The target is a ferric uptake regulator family protein from Enterobacterales: MMLTRKRMRQTVPRQYVINVMENNKNKFLQVTEIYSLMKESHKIALSVIYRVTRDLYTAGILERRWNEYNGRLTYRLIDTMK

The starting binder is a nanobody, numbered sequentially along its chain: QVQLQESGGGLVQAGGSLRLSCAASGRTSSIFRVGWFRQAPGKEREFVAAVLVSDGSSYNADSVKGRFTISRDNAKNTVSLQMNSLKPEDTAVYYCAAESEDNESYYGWQYWGQGTQVTVSS

Folding the sequences together gives this model.
């Protein structure tokens, strides 16, 4: 995980989001679902997870899909090896 | 700290068009998503369309896909909903809504306009 640490700024919230997404590779997750799956870091605010998922999408690490019922975004790791 | 003002509602015949606008004022710099919902009498409020501030990408609910287009003007802090091929079942109060990054908790759309009536006669 060292390649882009300085440019992407490897923070605890970012690493926790990546870990959740790696453990749930085949699911599109809403921000609230990501929050729930990060049990050991309940202090992380939803707004932080919002920004982290947006940044990871912009960086090409996550893909996204709209929820058709509420207009919210869901995210999944881009898996180029599958 | 964000105020939303809809405009452009009215009466139109089936097959016609209307353009709704939503103007945002106040602390708008943290708004990342703007959308439209509608509520017909006796029905629950339903999602219509949304657009992202960051890249202008948008999504329409299936019920309006191909007929409605949401767009954003960054310079004016406005979002528009172009409604074409209107049907009587599109009759509703249309609400502009916005979501902001500065909210301490995530629960969806935090700011709402007062609504604008759209009536489509057959």

The site spans a helical region of the target, including T32, Y35 and Y50, and a stretch of strand and loop from R64 to Y75. Every structure and outcome we will see is computed by a prediction model, not measured.

## Step 1: L52M

We begin in CDR2 with L52M. The leucine rests against the target's W66 and L73. For this variant, the interface is predicted to bind worse. No reliable pose emerges, so we can only infer that a long, flexible methionine suits this hydrophobic patch less than a branched side chain. We keep leucine.

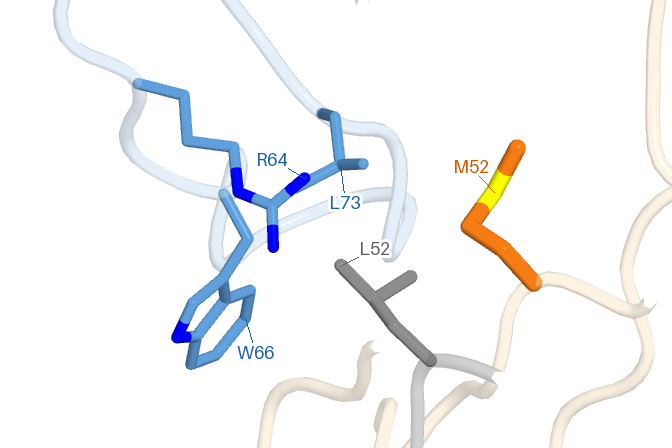
L52M beside target R64, W66 and L73, with the old side chain gray, the new one orange and target residues blue. Only one of the repeated predictions is pictured each time, with dashes for its possible hydrogen bonds; some don't hold up in repeat predictions, and the text doesn't count them.

## Step 2: S58Y

Next comes S58Y, at a CDR2 serine that only grazes the target's W66. The variant probably binds about as strongly as the running best. Tyrosine also just brushes W66, so its ring seems to find nothing useful to cover. Serine stays.

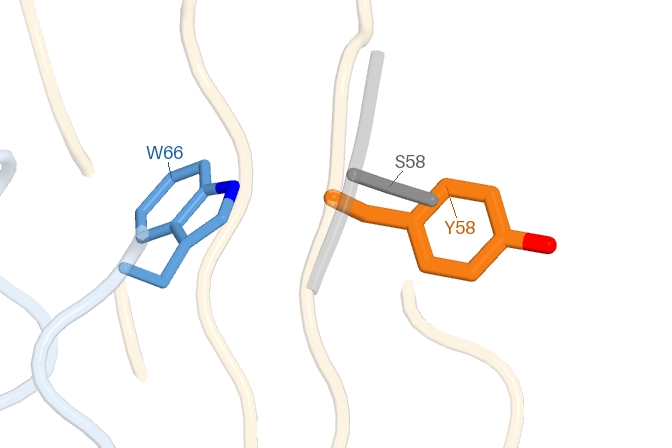
S58Y beside target W66.

## Step 3: Y59R

One position along, Y59R replaces a ring that lies against the target's W66 and E68. Relative to the running best, the mutation seems, in the model, to strongly disfavor complex formation. You might expect arginine to pair with E68, but no dependable pose appears. Aromatic packing probably matters more here than an opposite charge, and we keep tyrosine.

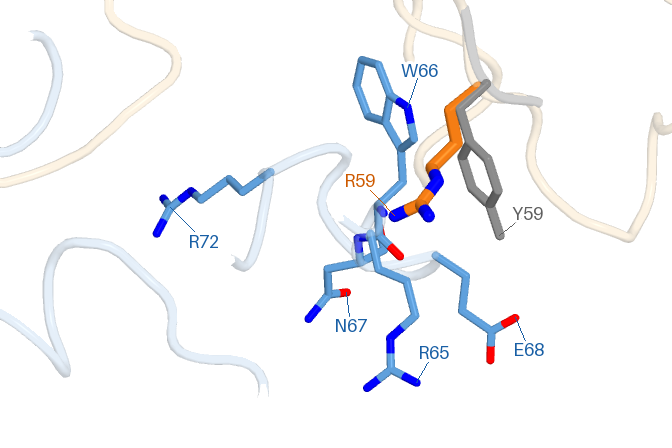
Y59R laid onto the earlier design's pose, with target W66, E68 and R72.

## Step 4: E104P and Y106N

Now we pair E104P and Y106N in CDR3. E104 skims the target's A45 and L46, while Y106 packs against target T32, L46, Y50 and R72 and hydrogen-bonds to R72. Judged against the running best, the pair confers essentially no change in predicted binding. Proline grazes L46, and asparagine makes no lasting contact. The tyrosine may be less important than it looks, or the mutations may offset each other. Neither is kept.

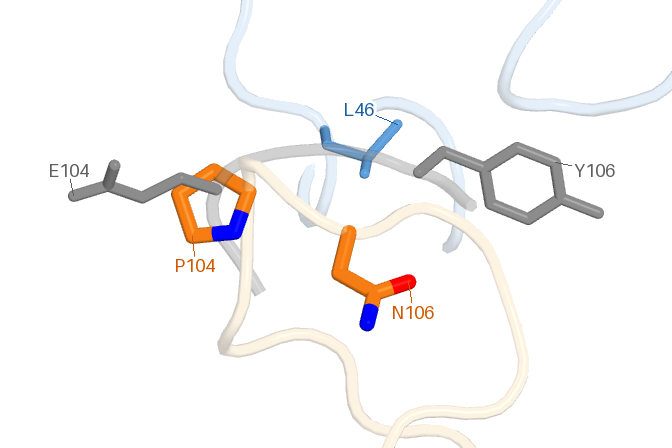
E104P and Y106N near target L46, with the old binder laid onto the new pose.

## Step 5: S57R

Back in CDR2, S57R changes a serine that hydrogen-bonds to the target's R64. In the prediction, this variant looks like a far worse binder than the running best, and its placement is uncertain. A bulky positive side chain beside R64 plausibly brings crowding and repulsion in place of that bond. Serine remains.

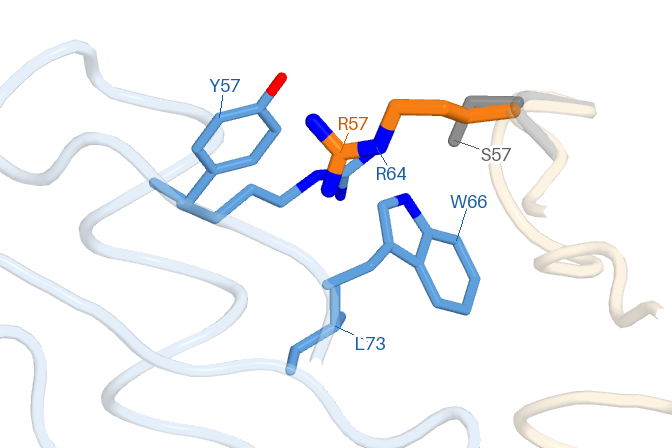
S57R laid onto the earlier design's pose, with target R64, W66 and L73.

## Step 6: E101D

E101D shortens a CDR3 glutamate that lightly touches the target's S47 and R51. Note that this mutation is expected to weaken the complex. There is no trustworthy pose to inspect, but the charge is unchanged, so reach toward the target helix may be what counts. We stay with glutamate.

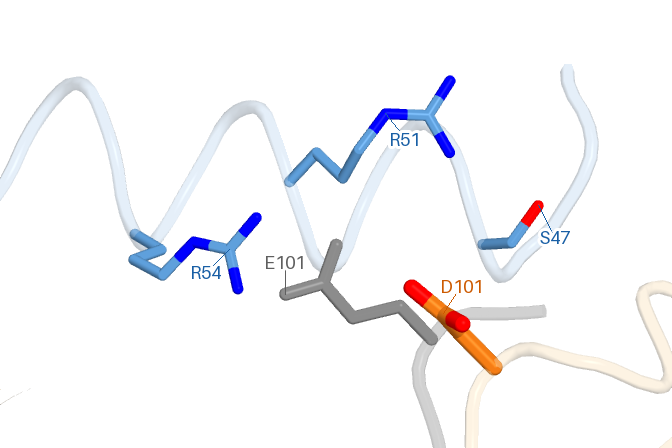
E101D near target S47, R51 and R54.

## Step 7: E99R and E101L

Here E99R and E101L come together in CDR3. E99 hydrogen-bonds to the target's Y50, and E101 still skims target S47 and R51. For this variant, the interface is predicted to bind far worse, and the model cannot settle on a pose. Removing acids and adding a positive charge probably suits this arginine-rich surface poorly, though we cannot divide the blame. Both glutamates stay.

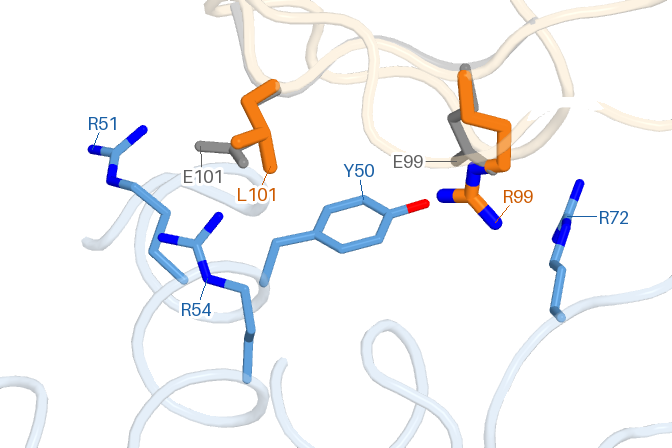
E99R and E101L laid onto the earlier design's pose, with target Y50, R51, R54 and R72.

## Step 8: R33I

We move to CDR1 for R33I. The arginine lies against the target's W66 and R72 and hydrogen-bonds to the backbone of target G71. The variant probably binds more strongly, going by the prediction. Isoleucine keeps only the W66 contact. A compact hydrophobic group beside that ring, with no positive charge next to R72, apparently outweighs the lost bond. R33I joins the running best.

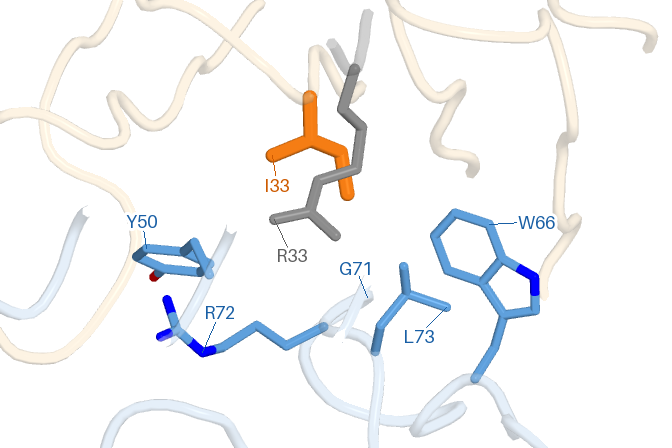
R33I among target Y50, W66, G71, R72 and L73.

## Step 9: W109Y

In CDR3, W109Y changes a tryptophan that sits on the target's G71 and hydrogen-bonds to the backbone of target N70. Relative to the running best, the mutation seems to strongly favor complex formation in the model. Tyrosine bonds to the G71 backbone instead and packs against both G71 and R72, while binder F32 gains contact with target L73. The smaller ring may let the binder seat more snugly. We carry W109Y forward.

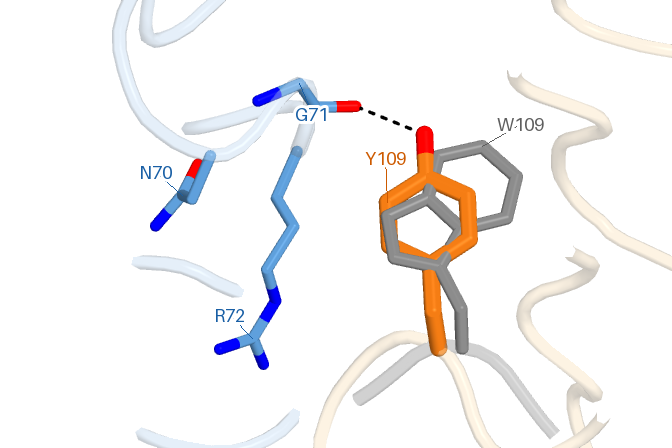
W109Y beside target N70, G71 and R72.

## Step 10: L52V and Y107K

Now take L52V with Y107K. L52 contacts the target's W66 and L73, and in the running best Y107, in CDR3, packs against target T32 and Y35 and hydrogen-bonds to K39. Together, the mutations confer little or no change in predicted binding. Valine holds W66 but loses L73, and lysine merely brushes target R72. The contacts do not explain why these losses cost so little. Neither mutation is adopted.

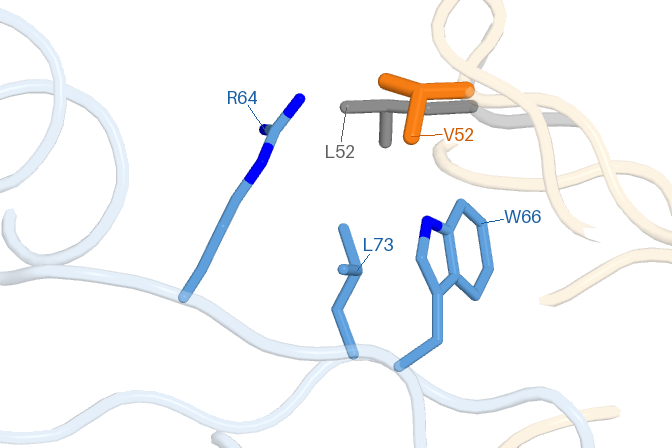
L52V beside target R64, W66 and L73.

## Step 11: S57P and Y109F

S57P and Y109F each remove a hydroxyl. S57 bonds to the target's R64, while Y109 bonds to the backbone of target G71 and packs on G71 and R72. This variant looks like a much worse binder in the prediction. Proline simply leans on R64, and phenylalanine keeps only its packing on G71. The missing hydrogen bonds are a likely cause, though proline may also strain CDR2, and we cannot separate the mutations. Both are dropped.

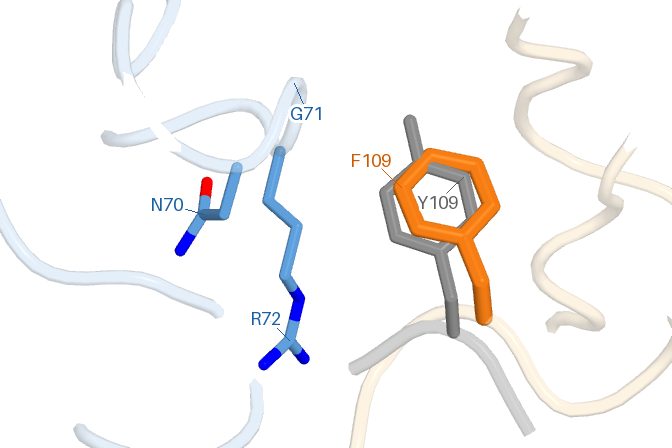
Y109F beside target N70, G71 and R72.

## Step 12: G108P

G108P alters a CDR3 glycine in faint contact with the target's R72. This mutation is expected to weaken the complex greatly. Proline does pack against R72, so added contact is no guarantee of a gain. Its rigid ring may deny the loop a shape that glycine allows, right beside binder Y109. Glycine stays.

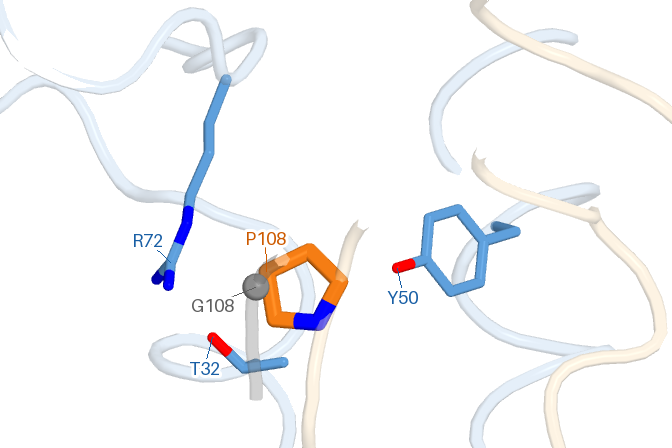
G108P near target T32, Y50 and R72.

## Step 13: Y109Q

With Y109Q, we return to the tyrosine that covers the target's G71 and R72 and bonds to the G71 backbone. For this variant, the interface is predicted to bind far worse. Glutamine scarcely reaches R72 and loses the bond. Binder F47, E99 and Y106 pick up contacts with target Y69, R72 and S36, respectively, without making up the difference. A polar tip apparently needs a ring to position it, so we keep tyrosine.

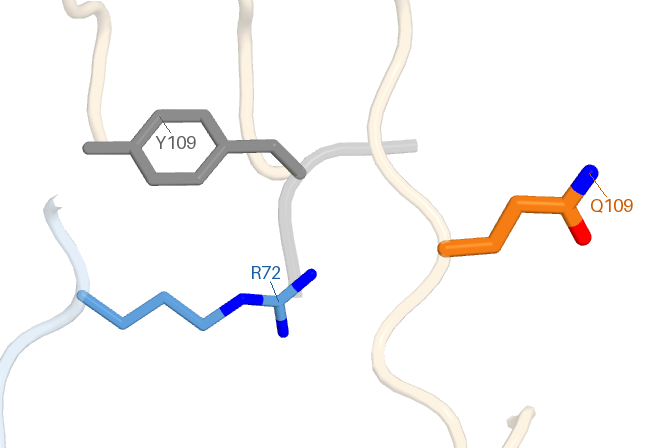
Y109Q near target R72, with the old binder laid onto the new pose.

## Step 14: S58T

S58T adds a methyl group to the serine that grazes the target's W66. The variant probably binds about as strongly, by the model's estimate. Threonine makes the same glancing contact that serine and tyrosine do, suggesting a tolerant position at the edge of the interface. The running best is unchanged.

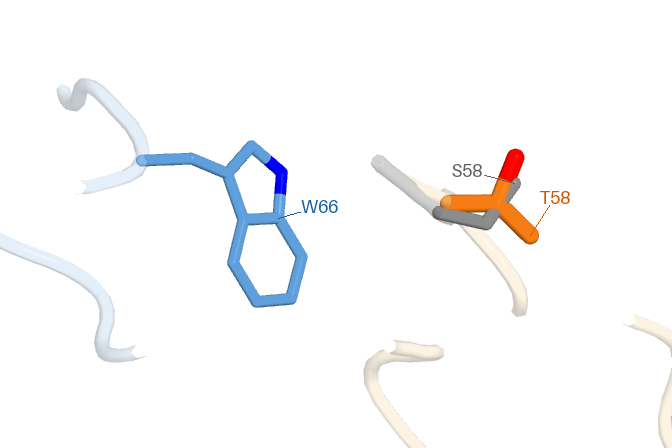
S58T beside target W66.

## Step 15: S105N and Q110H

S105N and Q110H change CDR3 residues that have no persistent contact with the target. Relative to the running best, the pair seems to favor complex formation in the prediction. Neither new side chain makes steady contact either, so the contacts offer no explanation. An effect on loop shape is possible, from either mutation or both. We carry both forward.

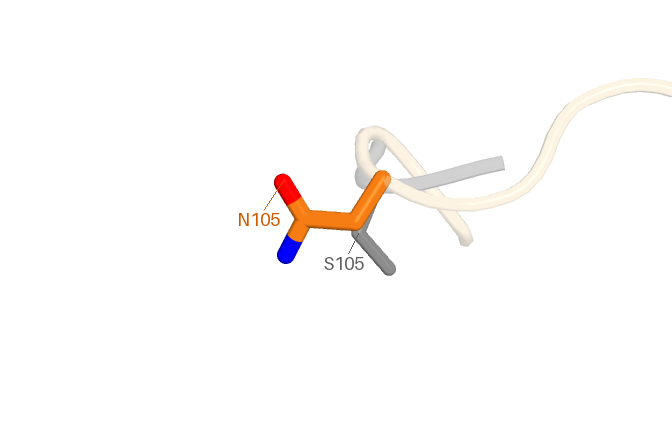
S105N, with no target residue close enough to be drawn.

## Step 16: S58Y and Y59F

Now S58Y is paired with Y59F. S58 brushes the target's W66, and Y59 lies against target W66 and E68. Judged against the running best, the pair confers no real change in predicted binding. Y58 still only grazes W66, and F59 preserves the packing, suggesting that the ring at 59 matters more than its hydroxyl. Neither is kept.

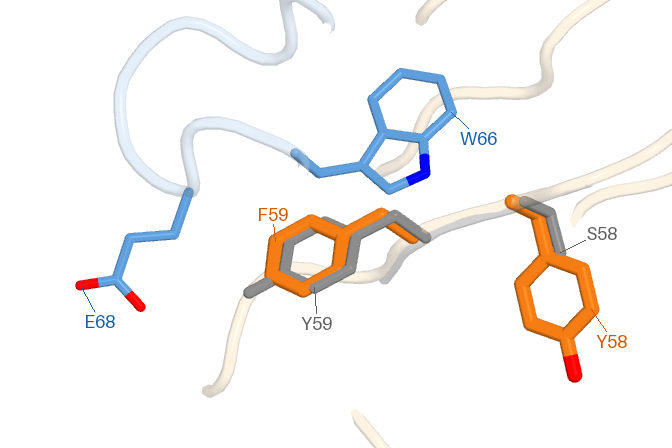
S58Y and Y59F beside target W66 and E68.

## What this target wants

The best design overall carries R33I, S105N, W109Y and Q110H: QVQLQESGGGLVQAGGSLRLSCAASGRTSSIFIVGWFRQAPGKEREFVAAVLVSDGSSYNADSVKGRFTISRDNAKNTVSLQMNSLKPEDTAVYYCAAESEDNENYYGYHYWGQGTQVTVSS

It is predicted to bind far better than the starting nanobody, and its interface is modelled with confidence.

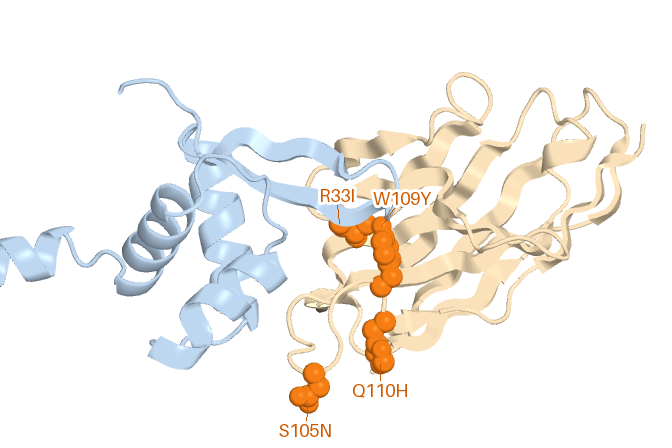
The whole final complex, with the target pale blue, the binder pale orange and side chains that differ from the start as orange spheres.

So what do the predictions favor? Around the target's W66 and L73, they favor hydrophobic packing from binder F32, I33, A50 and L52, with an aromatic ring at 59 against W66. At 52, methionine fares worse, while valine appears tolerated in a paired mutation. At the target's G71 and R72, they favor tyrosine at binder position 109, offering both a ring and a bond to the backbone, with flexible G108 beside it.

Facing the target's arginines, they favor acidic or small polar side chains. In the final model, binder D55 and S57 engage R64, E99 forms a salt bridge with R72, and the full-length glutamate at 101 reaches R54. Binder E104 and Y107 also contact the target around Y35, though paired mutations replacing them change little, as do substitutions at 58. N105 and H110 are favored as a pair, for reasons we cannot see.

The predictions argue against arginine at binder positions 33, 57 and 59, against shortening E101 or removing both acids at 99 and 101, against proline at 108, and against giving up the tyrosine at 109.